# Reading the Binding Face of a Rieske Domain

## The target and its site

The target is a Rieske domain-containing protein from Gemmatimonadota; the sequence shown may be one domain of it. Rieske domains are best known for holding an iron-sulfur cluster.

Target sequence: MSGGTREGEEREPGHAFETVAAVADLAEGSLLGVRTSAGEEICLFNFRGRVGAVHNVCTHAEFPLSDGTLLKDGTIECVWHGAQYSCLTGEVRRGPAIEPVAVYDVRVEDEKVKVRRRMP

The site mixes two kinds of surface. F63, P64, V79 and W80 offer nonpolar and aromatic contact, while E41, D67 and E77 carry negative charge and K72 and R94 positive charge. The binder is a small helical protein that meets this face with its N-terminal loop, helix 1 and helix 2.

Starting binder: QSFREPSLEELEDAGEYYVRDLERAWRDFKRGRISREEYERIFRRFIKFMKVVLRQIRETEDEELREELEEYNERLDEFHEEMRRQ

Backbone model:
Amino acid sequence: MSGGTREGEEREPGHAFETVAAVADLAEGSLLGVRTSAGEEICLFNFRGRVGAVHNVCTHAEFPLSDGTLLKDGTIECVWHGAQYSCLTGEVRRGPAIEPVAVYDVRVEDEKVKVRRRMP
Amino acid sequence: QSFREPSLEELEDAGEYYVRDLERAWRDFKRGRISREEYERIFRRFIKFMKVVLRQIRETEDEELREELEEYNERLDEFHEEMRRQ
Repeated sequence: MSGGTREGEEREPGHAFETVAAVADLAEGSLLGVRTSAGEEICLFNFRGRVGAVHNVCTHAEFPLSDGTLLKDGTIECVWHGAQYSCLTGEVRRGPAIEPVAVYDVRVEDEKVKVRRRMP
Repeated sequence: QSFREPSLEELEDAGEYYVRDLERAWRDFKRGRISREEYERIFRRFIKFMKVVLRQIRETEDEELREELEEYNERLDEFHEEMRRQ
């Protein structure tokens, strides 16, 4: 019985991409909260067709960023206290947050959104 | 790292902002100051907030908080219906 075999380096935890969503679930201009098998909370975004991912925990008050809004300029705004982050770099654009959010590597393959931790 | 559970006060404070923002957006839309697309984006932000409240109702283990959130949600539902009719 043949199976699909072109998945990358899935045998090395932390280096392999993991599927977390279908592309169809992530409309342009939206945010989607997902969780990896290792338990990492991820906020996916679709910014003008660019699919990406940041850590889903607001660094100010630990609420989900995915409950917030993706603004037209690529800013993610937390629903609770208005902290703002760049979706592309994770850097804070407006307080009260001080710490940036982590950015993840993303691939879109076969209509699936795949993520992994970004290597330093 | 995990998420923190919001209090009723935090939910009500956030909700007040979204309600007022949507009311202003409707007035601005009627006056031609913002596009239909812009109005719809603001409406969707309010809808997303309503989903946050519903999730908290489902997830909280505090029965007293749940009852308070259900009452709050009823008021949000009434406002939502008013805005849909316009």

No lab measurement stands behind what follows: structures and effects alike are the output of a structure prediction model. Each mutant is compared with the current lead, the best design so far.

## Helix 2 and the N-terminal loop

True or false: making R41→P and R45→A together would cost the binder some of its binding to the target.

Prediction: True, binding is lost. Both residues sit on helix 2. In the starting design, R45 hydrogen-bonds to the target's T69 and forms a salt bridge with E77, while R41 lies against K72, a residue of like charge. The mutant has no reliably placed interface. A likely reason is that alanine cannot replace R45's charge, though proline also tends to disrupt helices, and the pair does not separate the two effects. The lead is unchanged.

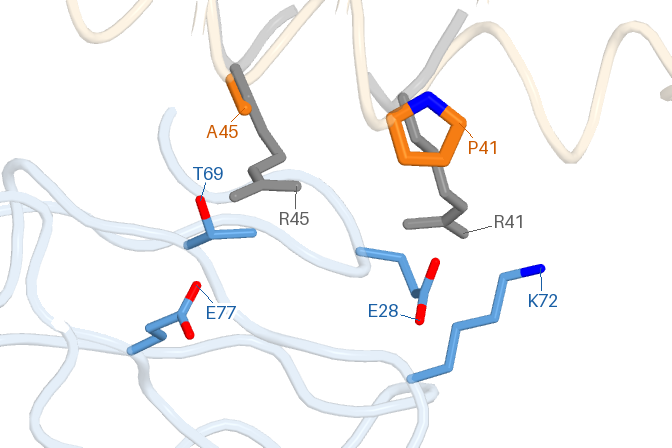
R41→P and R45→A laid onto the earlier design's pose, near the target's E28, T69, K72 and E77; the old side chains are gray, the new ones orange and the target's residues blue. These views use one predicted model apiece and draw its polar contacts as dashes; the description keeps to bonds found in a majority of the models.

Could you give a verdict on Q1→L, at the very start of the binder's loop: a help, a hindrance, or neither for binding the target?

Prediction: Neither, really. Q1 rests on the target's H55, whereas L1 rests on G39. One small contact at the rim gives way to another, which may be why little changes. The lead stays as it is.

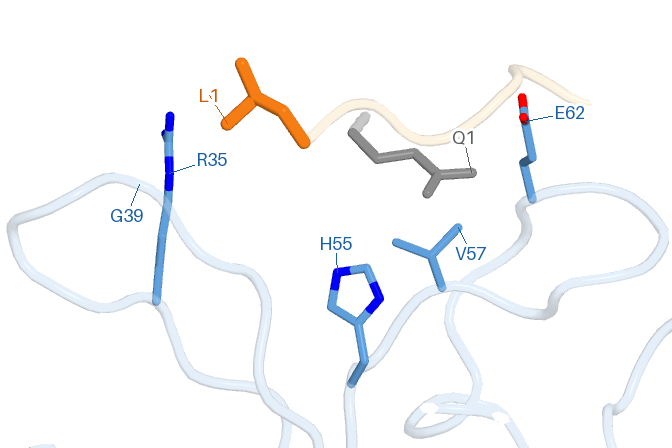
Q1→L, with the target's R35, G39, H55, V57 and E62.

Up, down, or flat: binding after V52→R, on helix 2?

Prediction: Down. V52 packs against the target's D67 and W80, and with R52 the model no longer settles on a trustworthy pose. Arginine could in principle attract D67, so the loss probably reflects the cost of putting a large charged side chain where a compact nonpolar one met W80. The replacement is dropped.

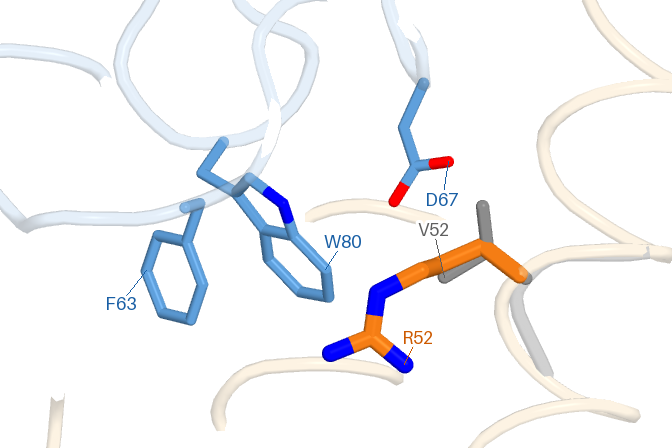
V52→R laid onto the earlier design's pose, with the target's F63, D67 and W80.

## The loop and helix 1 near F63 and W80

Is the mutant with P6→Q and E10→Q worse at binding the target than the current lead?

Prediction: Yes, it is worse. P6, in the loop, packs on the target's F63 and W80; E10, early in helix 1, makes only light contact with F63, W80 and H81. Neither glutamine has a dependable place at the interface. Swapping nonpolar proline for a polar side chain beside two aromatic residues may contribute, but the share of each replacement is unknown. The lead stands.

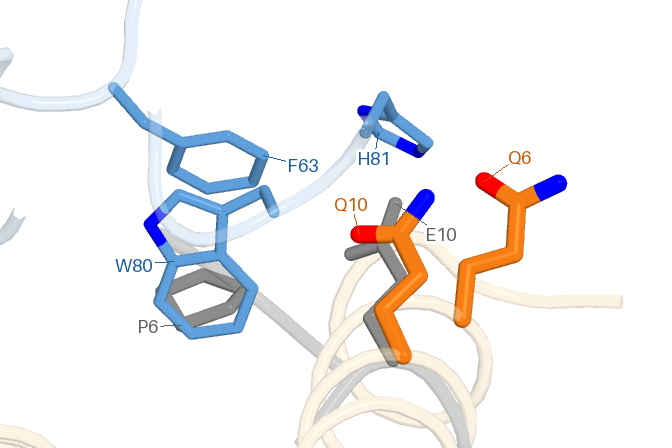
P6→Q and E10→Q laid onto the earlier design's pose, with the target's F63, W80 and H81.

With E10→S on helix 1 and R41→Q on helix 2, does the binder become less sticky toward the target?

Prediction: Yes, less sticky. E10 has its light contacts with F63, W80 and H81, and R41 lies along K72. The mutant yields no settled interface. Both replacements remove a charge, but R41's neighbor is itself positive, so the old contacts do not really explain the loss. Neither change is kept.

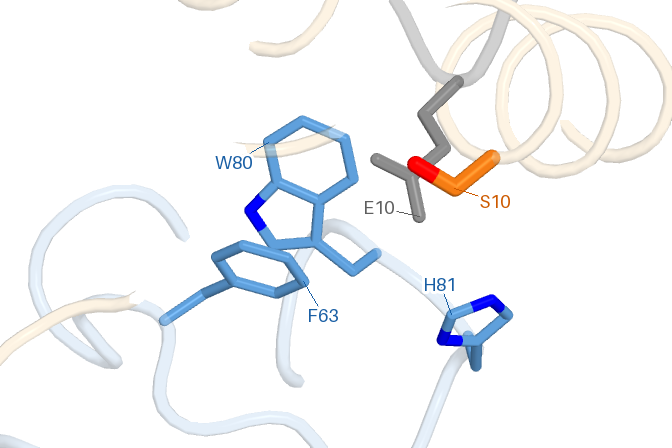
E10→S, with the target's F63, W80 and H81.

True or false: P6→K in the loop, combined with A14→V on helix 1, would cost the binder some of its binding to the target.

Prediction: True, binding is lost. P6 packs on F63 and W80, and A14 packs on W80 as well. With K6 and V14, no pose can be relied on. A charged lysine is probably a poor substitute for proline beside these aromatics, but V14 may also matter. The lead remains the starting design.

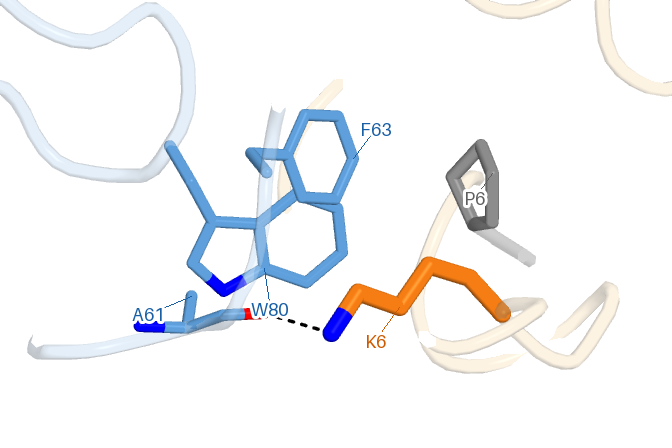
P6→K, with the target's A61, F63 and W80.

## Across both helices

Could you give a verdict on Y18→M, on helix 1, together with R55→K, on helix 2: a help, a hindrance, or neither?

Prediction: A help. Y18 packs on the target's V79, while M18 only grazes V79 and W80. R55 holds a salt bridge with D67, and K55 has no lasting partner. The binder shifts, however: E10 now packs on F63, Y17 on H81 and R41 on L71, while R4's hydrogen bonds to A61 and E62 and K48's contact with D67 disappear. The new contacts may account for the gain, but the pair leaves each replacement's part open. Both carry forward in the new lead.

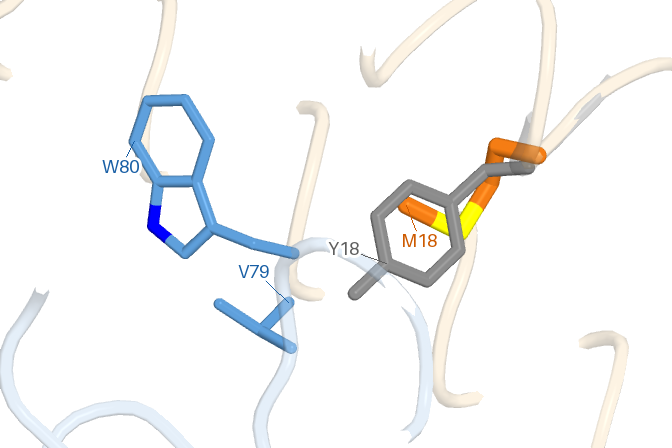
Y18→M with the old binder laid onto the new pose, and the target's V79 and W80.

Up, down, or flat: binding after S2→H, in the N-terminal loop?

Prediction: Flat. S2 lightly touches the target's R35 and E41; H2 keeps only the touch on E41, and E10 loses its packing on F63. Contacts this light at position 2 probably carry little weight. The lead is unchanged.

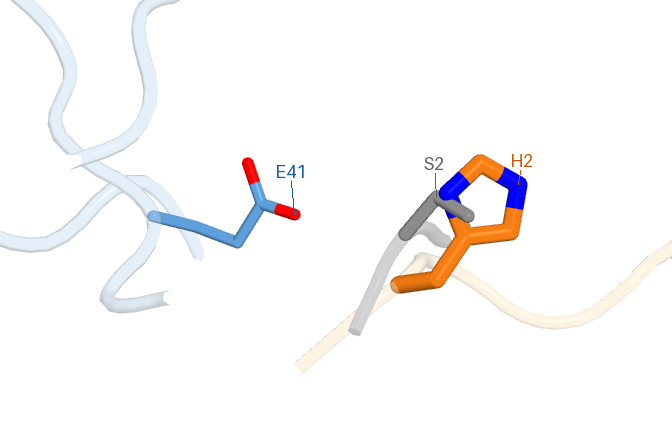
S2→H, with the target's E41.

Is the R45→Q mutant worse at binding the target than the current lead?

Prediction: Yes, it is worse. In the shifted pose, R45 packs on E77, V79 and G82, and its side chain hydrogen-bonds to V79's backbone. Q45 still packs on E77 and V79 and bonds to T69 instead. M18 and V52 also gain contacts, on V79 and D67, yet the design falls behind. The likely shortfall is charge: glutamine has none to offer E77. R45 stays.

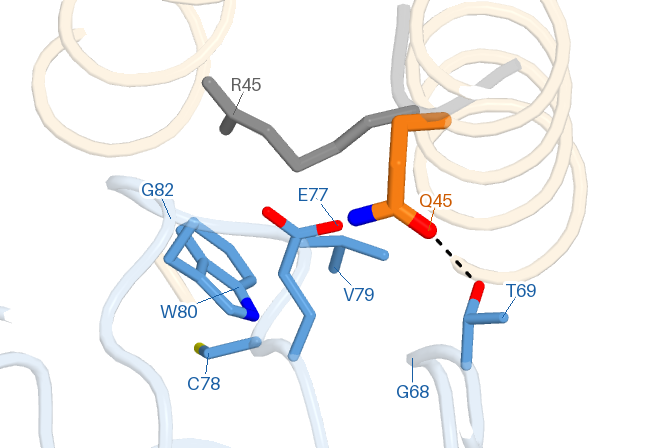
R45→Q, with the target's G68, T69, E77, C78, V79, W80 and G82.

With R41→Y, one helical turn before R45, does the binder become less sticky toward the target?

Prediction: Yes, less sticky. R41 packs on L71 and forms a salt bridge with E77, despite R94's like charge nearby. Y41 packs on T69 and L71 but cannot make that salt bridge, a plausible cause of the loss. The pose also moves: R4 regains its bonds to A61 and E62, and K48 its contact with D67, while E10, Y17 and R45 lose contacts with F63, H81 and E77. The lead keeps R41.

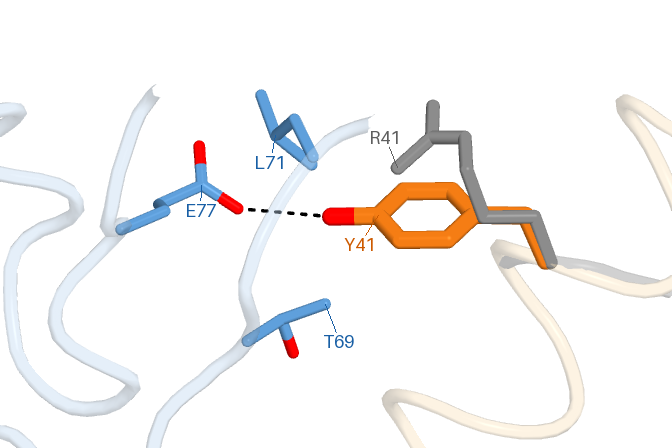
R41→Y with the old binder laid onto the new pose, and the target's T69, L71 and E77.

True or false: R4→M in the loop plus R45→L on helix 2 would cost the binder some of its binding to the target.

Prediction: True, and the loss is large. R4 merely brushes F63, while R45 has its packing on E77, V79 and G82 and its bond to V79's backbone. The mutant has no credible pose. Leucine can offer neither charge nor hydrogen bonds at position 45, which probably hurts, though R4→M is not tested alone. The lead holds.

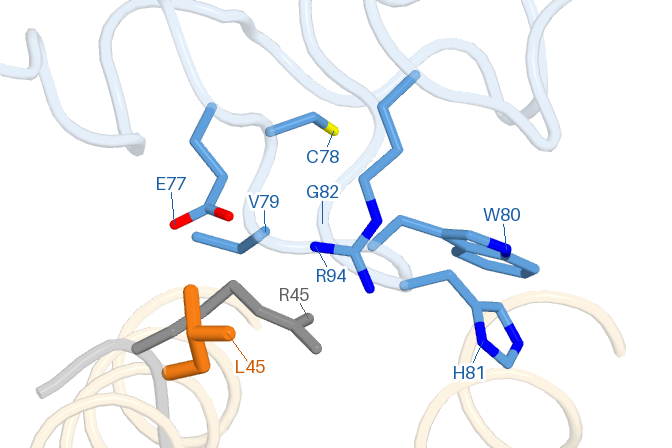
R45→L, with the target's E77, C78, V79, W80, H81, G82 and R94.

## D67, the loop's tip and helix 1

Could you give a verdict on K55→R, which restores the original helix 2 residue: a help, a hindrance, or neither?

Prediction: A help. K55 has no steady partner; R55 recovers the salt bridge with D67, and V52 packs on D67 too. Restored charge pairing is the likely reason. The new lead now differs from the starting design only by Y18→M, so that replacement is predicted to help by itself.

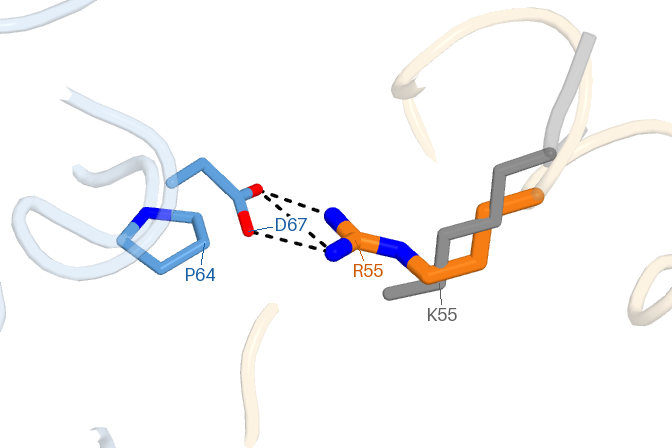
K55→R, with the target's P64 and D67.

Up, down, or flat: binding after Q1→M in the loop and M18→T on helix 1?

Prediction: Up. Q1 lightly touches G39 and E41, and M1 lightly touches R35 and E41. M18 packs on W80, while T18 only skims V79 and W80. Nothing here grows stronger, so the contacts leave the gain unexplained and do not divide it between the two. Both replacements join the lead.

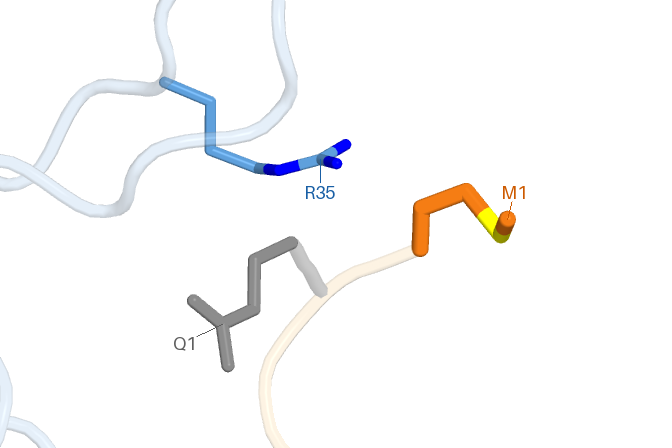
Q1→M with the old binder laid onto the new pose, and the target's R35.

Is the mutant with A14→S and T18→W, both on helix 1, worse at binding the target than the current lead?

Prediction: No, it is equivalent. A14 packs on W80 and H81; S14 packs on W80 and bonds to its backbone. W18 packs on V79 and G82 and bonds to V79's backbone, far more than T18's light touch. R4 and Y17 gain contacts as well, but F3 loses N56, and R41 loses L71 and its salt bridge with E77. Those losses may offset the gains. The lead does not change.

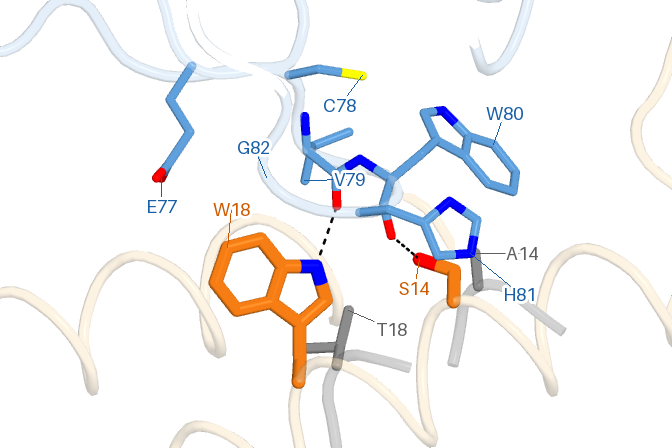
A14→S and T18→W, with the target's E77, C78, V79, W80, H81 and G82.

With F3→L in the loop and A14→E on helix 1, does the binder become less sticky toward the target?

Prediction: Yes, less sticky. F3 packs on E41, N56, V57, F63 and P64, and L3 keeps all but N56. E14 still packs on W80 and adds hydrogen bonds to H81, while M1 gains V57, T59 and E62. Against that, E10 loses F63 and V52 loses W80. Leucine also lacks phenylalanine's aromatic ring, a possible factor, but the pair hides which replacement matters. Neither is kept.

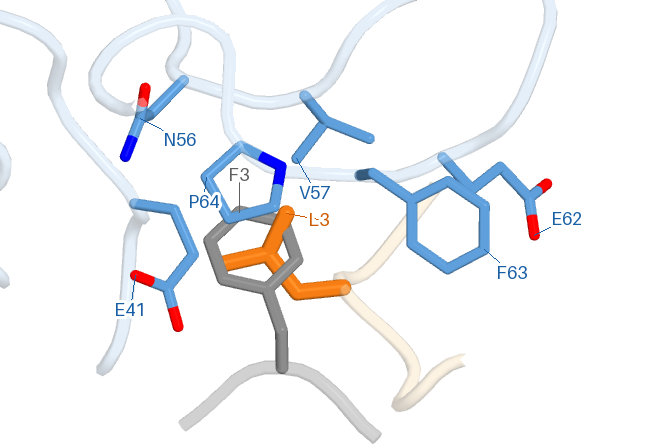
F3→L, with the target's E41, N56, V57, E62, F63 and P64.

True or false: V19→K, on helix 1, would cost the binder some of its binding to the target.

Prediction: False; it gains binding. Neither V19 nor K19 has a steady contact with the target. The one new contact is elsewhere, where F49 on helix 2 packs on W80. How a change at position 19 brings this about is not clear from the contacts. K19 enters the lead.

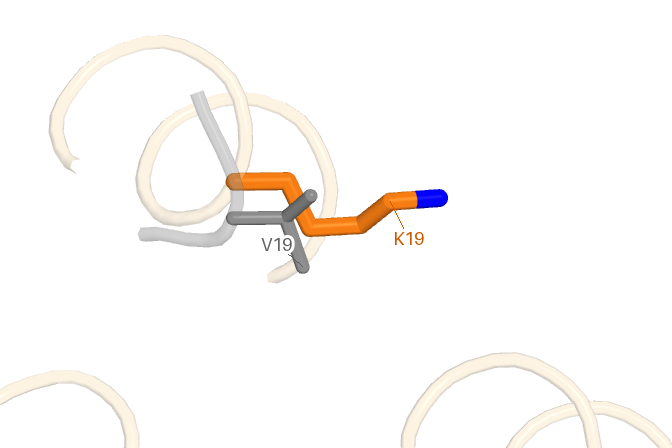
V19→K, with no target residue close enough to be drawn.

Could you give a verdict on M1→V, at the loop's tip: a help, a hindrance, or neither?

Prediction: Neither, really. M1 lightly touches R35, G39 and E41; V1 touches nothing steadily, while D13 gains a hydrogen bond to H81. The old contacts were slight, so losing them plausibly costs little. The lead keeps M1.

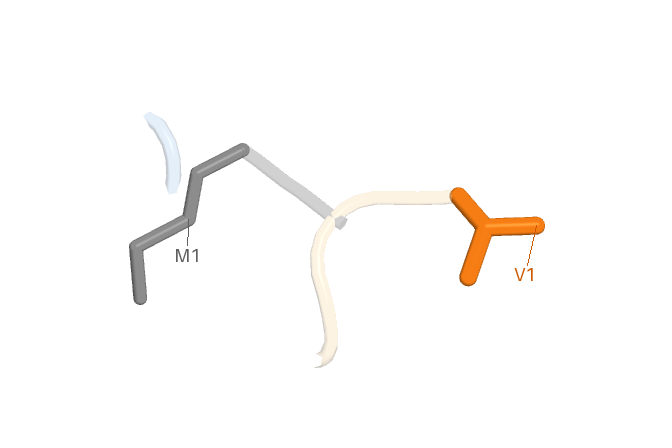
M1→V with the old binder laid onto the new pose, and no target residue close enough to be drawn.

## The best design

The lead carrying K19 is the overall best, predicted to bind far better than the starting design. It differs from that design by Q1→M, Y18→T and V19→K.

Final binder: MSFREPSLEELEDAGEYTKRDLERAWRDFKRGRISREEYERIFRRFIKFMKVVLRQIRETEDEELREELEEYNERLDEFHEEMRRQ

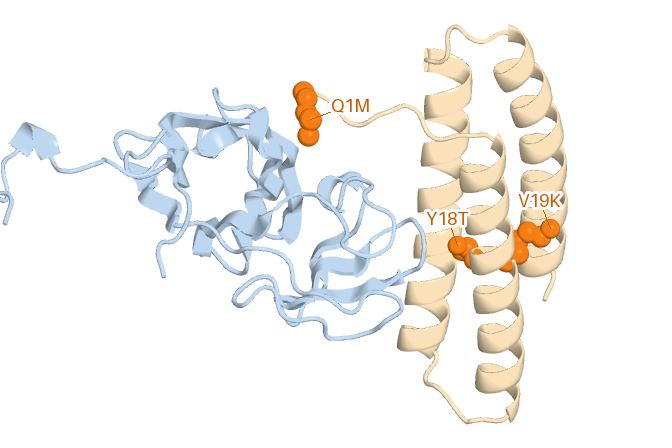
The whole final complex, target pale blue and binder pale orange, with the side chains that differ from the start as orange spheres.

## What this target wants from a binder

The predictions favor arginine at three helix 2 positions. R45 serves E77 and V79, and every replacement tried there loses, including glutamine on its own. R41 reaches L71 and E77; tyrosine alone loses, as do the pairs containing proline or glutamine. R55 pairs with D67, and arginine outdoes lysine in a direct comparison.

Around F63 and W80, they favor nonpolar side chains: F3 and P6 from the loop, L11 and A14 from helix 1, F49 and V52 from helix 2. Arginine at 52 loses by itself. The evidence at 3, 6 and 14 comes only from paired replacements, and L11 and F49 are never varied, so their roles rest on contacts alone. E10 also deserves caution, since both pairs that change it lose.

Position 18 is more tolerant: methionine improves on tyrosine, and the later pairs with threonine or tryptophan do not isolate its effect. The loop's first two residues touch the target lightly, and single replacements there leave predicted binding flat.

What to avoid, then, is removing positive charge opposite E77 or D67, or putting charge in V52's place beside W80. Nor should contacts simply be tallied: some mutants gain several and are still not predicted to bind better.